# How an Antibody Fv Meets a Bacterial Methyltransferase

## The target face

One aspartate stands out on this face of the target, an acidic side chain among mostly neutral neighbors. Around it lie glutamines, small residues and exposed stretches of backbone, with a few greasy side chains to one side. The target is a SAM-dependent methyltransferase from Betaproteobacteria, and the sequence may be one domain of it. The binder is an antibody Fv, made of a VH and a VL domain.

Target sequence: MSKQTEPAVSLSTDQSVFLKSWLKRPMRTGAVAPSSNALARLITRDILPNAGPVIELGPGTGAFTRCILAKGVPECDLTLVENCPEFTALLRQRFPAARLLDMDVTRMRRRRDPWQSMQAQAVISGLPLLTMGMRAQWNVVGACMQSLQAGAALYQFTYMTRCPIAPEILTRMNLRAERIGSSLLNLPPASVYRIALNT

Starting binder, VH and VL: VH: EVQLVESGGNLVQPGGSLRLSCEVSGFNIRAFYMSWVRQAPGQGLEWLSIIKNLNNPNYAESVKDRFTISRPDSKNTLYLQMNSLRAEDTGTYFCARPPGARRNHQGVWGQGTTVTVSS VL: DIQMTQSPSSLSASVGDRVTITCQASQDIRRRLNWYQQKPGKAPKLLIYGATTLETGVSSKFSGSGSGTHFTLTISSLQPEDIATYYCQQRFDFPYSFGGGTKVEIK

Predicted complex (target, then binder):
Amino acid sequence: MSKQTEPAVSLSTDQSVFLKSWLKRPMRTGAVAPSSNALARLITRDILPNAGPVIELGPGTGAFTRCILAKGVPECDLTLVENCPEFTALLRQRFPAARLLDMDVTRMRRRRDPWQSMQAQAVISGLPLLTMGMRAQWNVVGACMQSLQAGAALYQFTYMTRCPIAPEILTRMNLRAERIGSSLLNLPPASVYRIALNT
Amino acid sequence: EVQLVESGGNLVQPGGSLRLSCEVSGFNIRAFYMSWVRQAPGQGLEWLSIIKNLNNPNYAESVKDRFTISRPDSKNTLYLQMNSLRAEDTGTYFCARPPGARRNHQGVWGQGTTVTVSS
Amino acid sequence: DIQMTQSPSSLSASVGDRVTITCQASQDIRRRLNWYQQKPGKAPKLLIYGATTLETGVSSKFSGSGSGTHFTLTISSLQPEDIATYYCQQRFDFPYSFGGGTKVEIK
Repeated sequence: MSKQTEPAVSLSTDQSVFLKSWLKRPMRTGAVAPSSNALARLITRDILPNAGPVIELGPGTGAFTRCILAKGVPECDLTLVENCPEFTALLRQRFPAARLLDMDVTRMRRRRDPWQSMQAQAVISGLPLLTMGMRAQWNVVGACMQSLQAGAALYQFTYMTRCPIAPEILTRMNLRAERIGSSLLNLPPASVYRIALNT
Repeated sequence: EVQLVESGGNLVQPGGSLRLSCEVSGFNIRAFYMSWVRQAPGQGLEWLSIIKNLNNPNYAESVKDRFTISRPDSKNTLYLQMNSLRAEDTGTYFCARPPGARRNHQGVWGQGTTVTVSS
Repeated sequence: DIQMTQSPSSLSASVGDRVTITCQASQDIRRRLNWYQQKPGKAPKLLIYGATTLETGVSSKFSGSGSGTHFTLTISSLQPEDIATYYCQQRFDFPYSFGGGTKVEIK
């Protein structure tokens, strides 16, 4: 059964629109990937209680956030970056000791940003990176790398079968992306990528 | 064996320039933050600069706009370019690798190189 | 800038004494504090990081405590090889300032 139009040949266009709409809906409705105890354990697997602060990008309702805290990270060492008003209100209620940054993640690399001294052990990202252009990804990935301890990593989940970060960004920043696992219990299945300096 | 070896310290007149080098062995310099710290004769330690992931630098205000930290991709060497030197820049300059939190990475310092700024 | 105040600036103690050095930060730095030992004519050596964690290969006679704004380095039994100047350093925000140092001598 063939695709109705030449969109099958131009899969990136039609597929991209469908995926962007689907990803946007979970973000707008406050749904973090359903998950997701398996996904939450996978994306937080490397977190240690005494290894420094943790940053979470796009926590939504806090599903991964609870798993980060269960790993023994003090709530006051947790930074949450979210700009959706419904989510920020909920996160302040649920995690009052965490540092909530009500801001656009693409602005984290600003010059006056105190971000650079944090030295986080990990950045846990629930952001829909596939819907971001290369400039936005560059700014987000750059800010993450600036906030991380040397040798620490960004952990990005995705419903796609490959790393959502553009290969050009990985090459120019000398980063390596490694799939550390997948959760087949998710619908759709989700994978986690670990992004770190290529050494 | 992990080693950091500084060189390039010299006697220089006020307003002059020097380039310090820190040759690194036993690890990949790009896998770590790297710092410069100085110590004036008989004085305490003063943090000067750090180069972070993606070669992003930070500087102490006292040396901002005069000093430049760098580590070229093809070399396992850290540099400090020092311009517009002043008498108060006199001291011993150390390069350092701070510890990493995720692994028990030992903090490592070089032996230092001496800079004297005198007319 | 975060100011780090060390005290005392110098001390003399007898062999076997328990020695305590303090470091005060001008603001909350959590546990983002390191302790260093510098012997005369030598580069500094890391003793403790994260306020309390002993660096690999460092004697357990050294211990660190504290969080927030007040921190302590303790030498449980002072020996001749411990003659040095000791520095704290905060790593909470740039510039990563050092304390003024504590020179430790034996009577």

Residues are numbered sequentially along each chain. Structures and outcomes alike were computed, not measured: the effects described are plausible predictions from a model, and no experiment has confirmed them.

The aspartate is target Asp77, next to Cys76. In the starting model, VL Arg30 reached this corner, its side chain hydrogen-bonding to the backbone of Cys76. VH Asn53 and Leu54 met the greasy side, around target Met145, Met173 and Leu197. VH Tyr33 lay at the center, on Gln119 and Ala150, and the CDR-H3 loop approached target residues 46 to 51 and Gln149.

## CDR-H3 against the target loops

Step 1 combined R102H in VH with F94Y in VL. The pair scored far below the starting design, which stayed the working design. The side chain of VH Arg102 had hydrogen-bonded to the backbone of target Asp46; His102 lost that bond and made only slight contact with Ala51, Gln149 and Gly151. VL Tyr94 still packed against Ser117, as Phe94 had. The shorter histidine probably could not reach Asp46, though the pair was not separated.

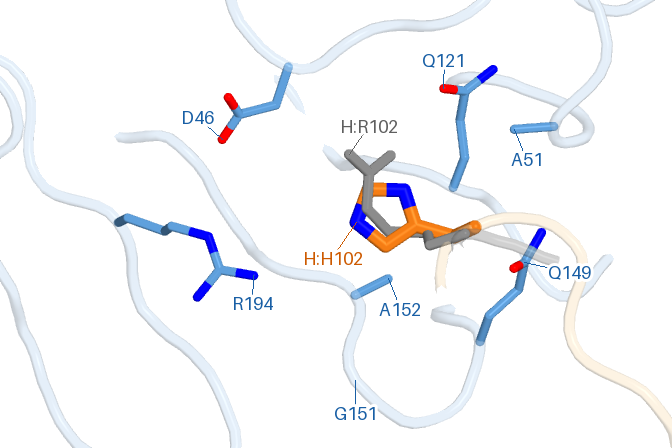
VH R102H beside target Asp46, Ala51, Gln149 and Gly151, with the old side chain in gray, the new one in orange and the target's residues in blue. These views use one predicted model apiece and draw its polar contacts as dashes; a bond that most other predictions lack is treated as absent in the text.

In step 2, A101R was the only substitution, again in CDR-H3 of VH. Predicted affinity increased, and Arg101 was carried forward. Ala101 had packed against target Ala51 and Gln149 and used its own backbone to hydrogen-bond Gln149. Arg101 kept the Ala51 contact and added a side-chain hydrogen bond to the backbone of Asn50. The neighboring Arg102 took up a backbone hydrogen bond to Gln149, and VL Arg32 gained one to the backbone of Ser117. A long, polar side chain likely suited this loop because it could both cover Ala51 and bond beyond it.

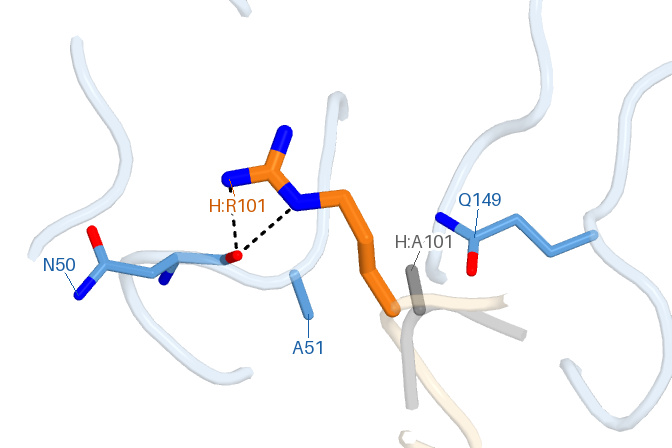
VH A101R beside target Asn50, Ala51 and Gln149.

## CDR-H2 and the edges of the site

Step 3 tested N53Q in CDR-H2 of VH. It was predicted to impair binding severely, so Asn53 stayed. The Asn53 side chain had bonded to the backbone of both Met145 and Leu148 while packing against Leu197. Gln53 kept only the bond to Met145. Although the amide group was the same, the extra length probably fitted this spot less well.

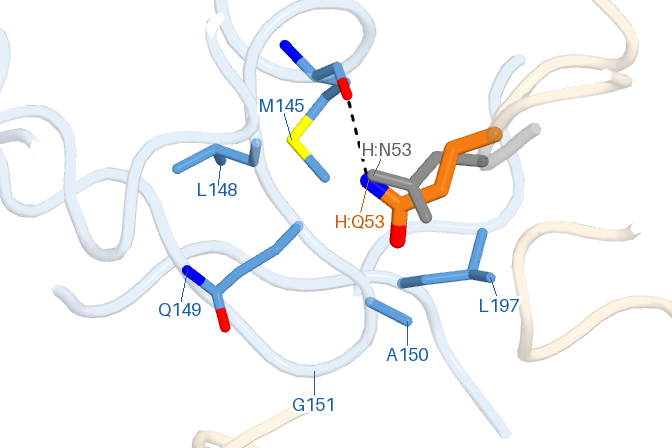
VH N53Q beside target Met145, Leu148 and Leu197.

For step 4, VH I29V was joined to VL R30Y. The double variant scored far below the working design and was dropped. By this stage VL Arg30 formed a salt bridge with target Asp77 as well as its bond to the Cys76 backbone. Tyr30 had neither and lay against target Arg99 instead. VH position 29 had no steady contact before or after. The loss of a positive charge beside Asp77 is a likely reason, but this step alone could not assign the effect.

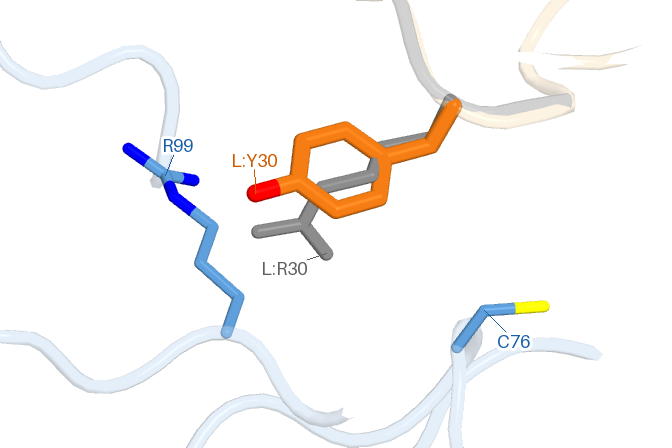
VL R30Y beside target Cys76 and Arg99, with the old binder laid onto the new pose.

Step 5 paired N58E with R103H, both in VH. Predicted affinity decreased sharply, and neither was kept. Asn58 had hydrogen-bonded to target Gln116, while Arg103 had only grazed Ala150, Gly151 and Thr199. The model could not place either new side chain reliably, so the contacts offer no firm explanation.

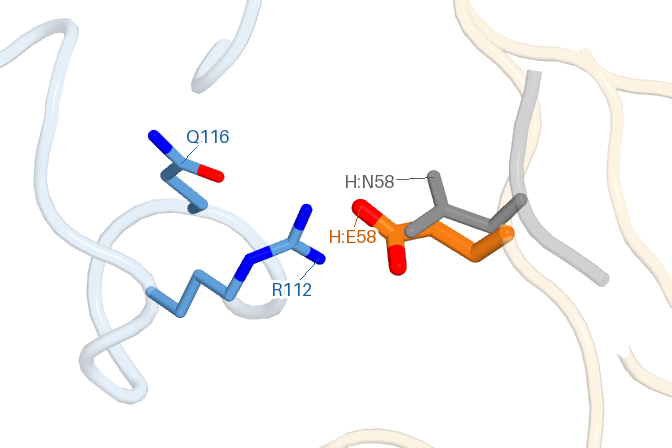
VH N58E beside target Arg112 and Gln116.

## The CDR-H3 tip and its light-chain neighbors

R101K in VH and F94P in VL made up step 6. Together they scored far below the working design, which kept Arg101 and Phe94. Lys101 still packed against Ala51 but lost the side-chain bond to the Asn50 backbone. Nearby, Arg102 gave up its bonds to Asp46 and Gln149. In VL, Phe94 had covered Gln116 and Ser117, whereas Pro94 only grazed Ser117. Positive charge at position 101 was apparently not enough by itself, although the smaller proline may have contributed just as much.

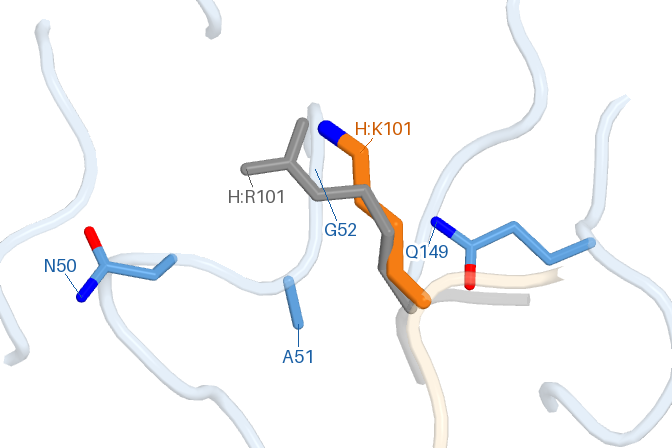
VH R101K beside target Asn50, Ala51 and Gln149.

Step 7 returned to VH position 58 with N58T alone. It scored below the working design, a plain loss rather than a large one, and Asn58 remained. Thr58 lacked the hydrogen bond to target Gln116 and found no steady partner. Arg102 also lost its bonds to Asp46 and Gln149. The shorter threonine probably could not span the gap to Gln116.

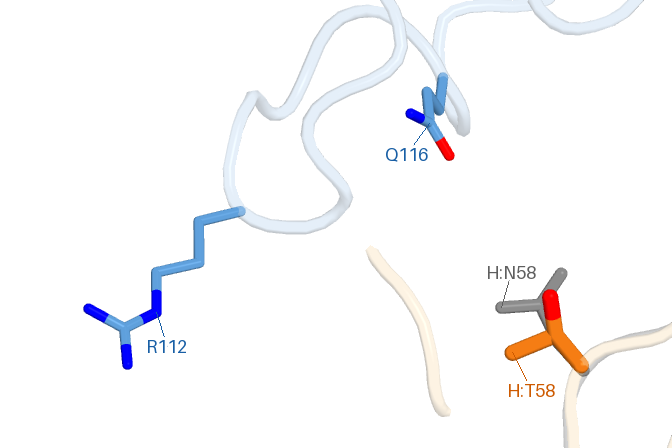
VH N58T beside target Arg112 and Gln116.

In step 8, R102N in VH accompanied R30P in VL. Binding was predicted to be far weaker, and both arginines were retained. Arg102 had bonded to Asp46 and Gln149 and packed against Gln121 and Ala152; Arg30 had held Cys76 and Asp77. Neither replacement had a position the model could support. Both substitutions removed a positive charge, and proline cannot form Arg30's salt bridge, but the two effects could not be told apart.

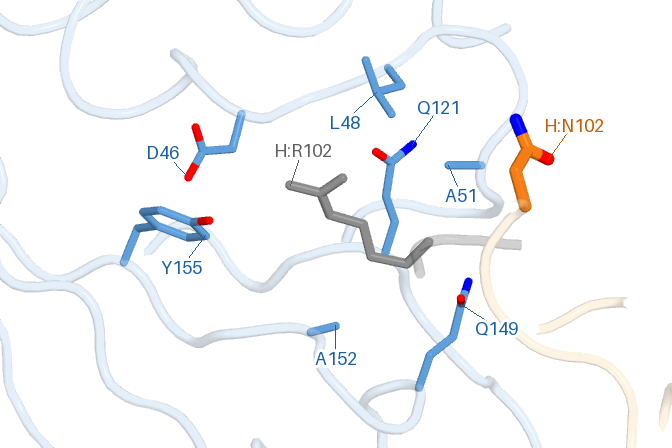
VH R102N beside target Asp46, Gln121, Gln149 and Ala152, with the variant laid onto the earlier design's pose.

Step 9 brought together G100F in VH and D93G in VL. The pair scored above the working design, and both were carried forward. Gly100 had made no steady contact; Phe100 packed against target Gln119, Gln149 and Ala150. In VL, the hydrogen bond from Asp93 to Ser117 disappeared, leaving Gly93 only lightly touching that residue. Arg102 exchanged its bonds to Asp46 and Gln149 for a side-chain bond to the backbone of Ala150, and Asn53 added one to the backbone of Gln149. The broad aromatic surface of Phe100 plausibly helped, but the share owed to each substitution was unresolved.

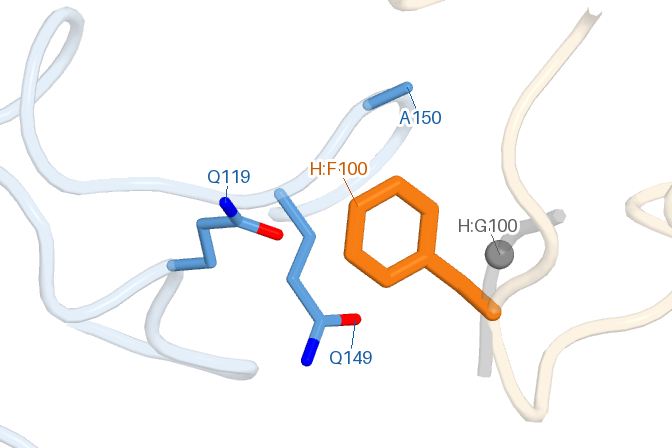
VH G100F beside target Gln119, Gln149 and Ala150.

## The acidic corner and the central tyrosine

Step 10 examined VL R30Y by itself. Its score fell far below that of the working design, and Arg30 was kept. Tyr30 packed against Cys76 but could replace neither the bond to that residue's backbone nor the salt bridge with Asp77. With no second substitution to share the blame, the lost charge pairing is the likeliest reason.

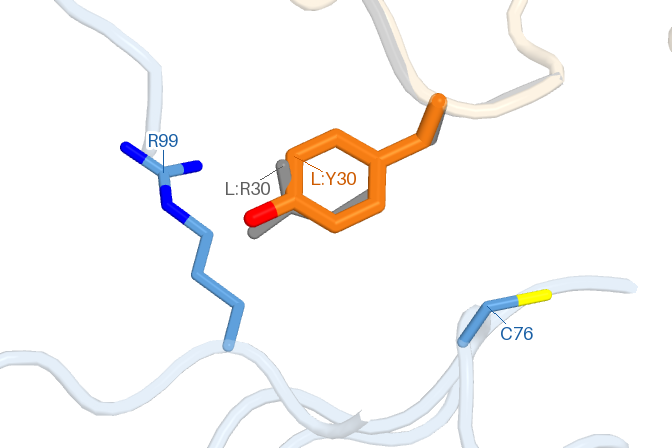
VL R30Y beside target Cys76 and Arg99, with the old binder laid onto the new pose.

Step 11 put Y33W in VH together with G93D in VL. Predicted affinity decreased by a large margin, and both were discarded. Tyr33 had packed against Gln119, Gln149 and Ala150 and bonded to the backbone of Leu148. Trp33 kept the bond and Gln119 but left Gln149 and Ala150. Asp93 regained a hydrogen bond to Ser117 and formed a salt bridge with target Arg112, yet the total was still worse. Tryptophan's extra bulk may have displaced the central contacts.

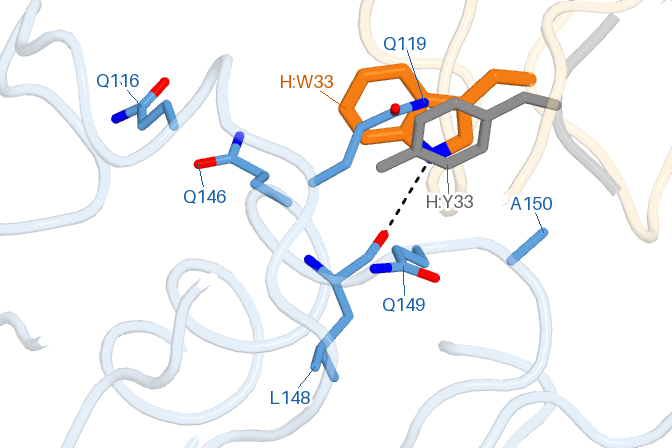
VH Y33W beside target Gln119, Leu148, Gln149 and Ala150.

A31E and N56S, both in VH, formed step 12. This combination was predicted to impair binding strongly, and the working design was unchanged. Glu31 still packed against Thr199, as Ala31 had, and Ser56 even added a hydrogen bond to Gln146. Elsewhere, Tyr33 lost Gln149, and Arg102 lost its bond to the Ala150 backbone. These changes do not clearly explain so large a drop.

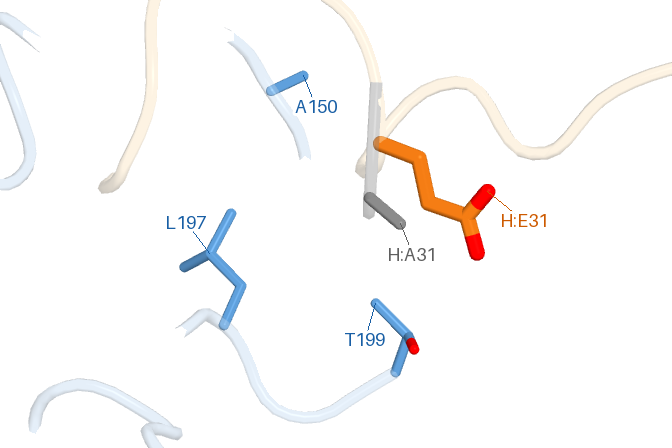
VH A31E beside target Ala150, Leu197 and Thr199.

Step 13 joined N53L in VH to R30Y in VL. The result was far below the working design, and neither was adopted. Asn53 had bonded to the backbone of Met145, Leu148 and Gln149; Leu53 merely packed against Ala150. A nonpolar side chain cannot make those hydrogen bonds. Tyr30 again lacked the salt bridge with Asp77, and since R30Y alone had already been very costly, the added effect of Leu53 remains uncertain.

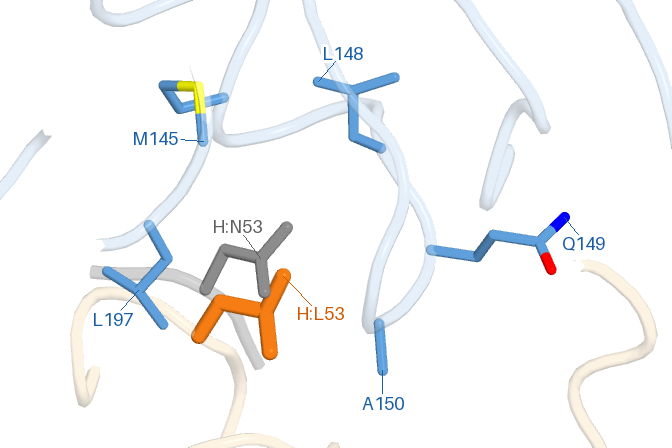
VH N53L beside target Met145, Leu148, Gln149 and Ala150.

With step 14, Y33W in VH was accompanied by R91K in VL. Again the score was far lower, and the working design stood. Trp33 kept Gln119 and the bond to the Leu148 backbone and touched Ser147, but once more lost Gln149 and Ala150. Lys91 preserved Arg91's hydrogen bond to Gln119. The visible losses therefore lay mostly around Trp33, in keeping with a problem of size, though Lys91 was not tested alone.

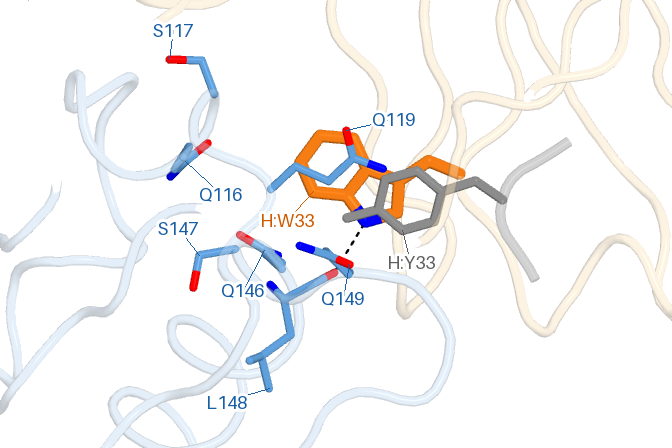
VH Y33W beside target Gln119, Ser147, Leu148 and Gln149.

Step 15 made one substitution, G93D in VL, restoring the original aspartate beside Phe100. It scored far below the working design, so Gly93 stayed. Asp93 packed against target Pro114 without recovering its hydrogen bond to Ser117. At the same time, Phe100 lost Gln119, and Asn53 and Arg102 lost bonds to the target backbone. Glycine's small size may have let the chains settle together better, but the contacts do not prove it.

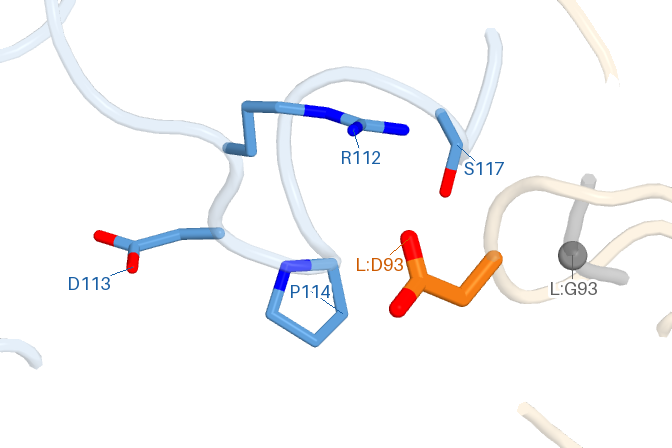
VL G93D beside target Arg112, Pro114 and Ser117.

Step 16 combined A31E with Y33W, both in VH. The pair was predicted to bind far more weakly, and neither was retained. Glu31 lost the packing on Thr199 and only skimmed Ala150. Trp33 kept the Leu148 bond and touched Ser117, Gln119 and Ser147, but gave up Gln149 and Ala150. Excess bulk at position 33 again fits, while the part played by Glu31 is unknown.

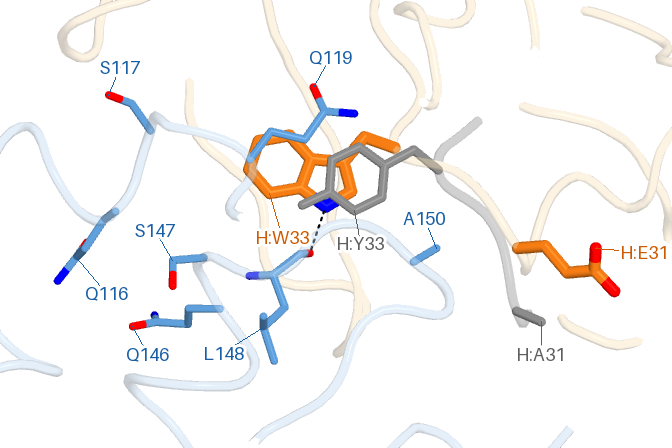
VH A31E/Y33W beside target Gln119, Ser147, Leu148 and Ala150.

## The assembled interface

The best design was the one reached at step 9: the starting Fv with G100F/A101R in VH and D93G in VL. It scored far above the start, and the model was confident of its interface.

Final binder, VH and VL: VH: EVQLVESGGNLVQPGGSLRLSCEVSGFNIRAFYMSWVRQAPGQGLEWLSIIKNLNNPNYAESVKDRFTISRPDSKNTLYLQMNSLRAEDTGTYFCARPPFRRRNHQGVWGQGTTVTVSS VL: DIQMTQSPSSLSASVGDRVTITCQASQDIRRRLNWYQQKPGKAPKLLIYGATTLETGVSSKFSGSGSGTHFTLTISSLQPEDIATYYCQQRFGFPYSFGGGTKVEIK

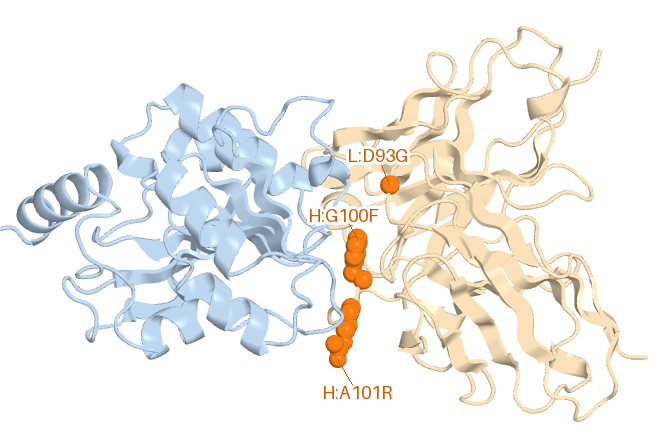
The whole final complex, with the target in pale blue, the binder in pale orange and the side chains that differ from the start as orange spheres.

## What this target wants from a binder

The predictions favor an arginine at VL position 30, where its charge meets Asp77 and its side chain bonds to the Cys76 backbone. Tyrosine alone was very costly there, and proline fared no better in company. At VH position 53 they favor asparagine, short and polar, which bonds to exposed backbone; glutamine was clearly worse, and leucine failed only alongside R30Y.

In CDR-H3, arginine at 101 was favored over alanine on its own evidence, and over lysine only in a paired test. Arginine at 102 also looks valuable, though both of its replacements came with other substitutions. Phenylalanine at 100 offers aromatic cover for Gln119, Gln149 and Ala150, but it was tested only with Gly93. Once Phe100 was present, glycine at VL position 93 was strongly preferred to aspartate.

Tyrosine at VH position 33 appears to suit the center better than tryptophan, which lost Gln149 and Ala150 every time, always with a partner substitution. Asparagine at VH position 58 was modestly supported. The predictions therefore advise against removing the charge facing Asp77, lengthening Asn53 or crowding the center, and they leave positions 31, 56 and 91 open.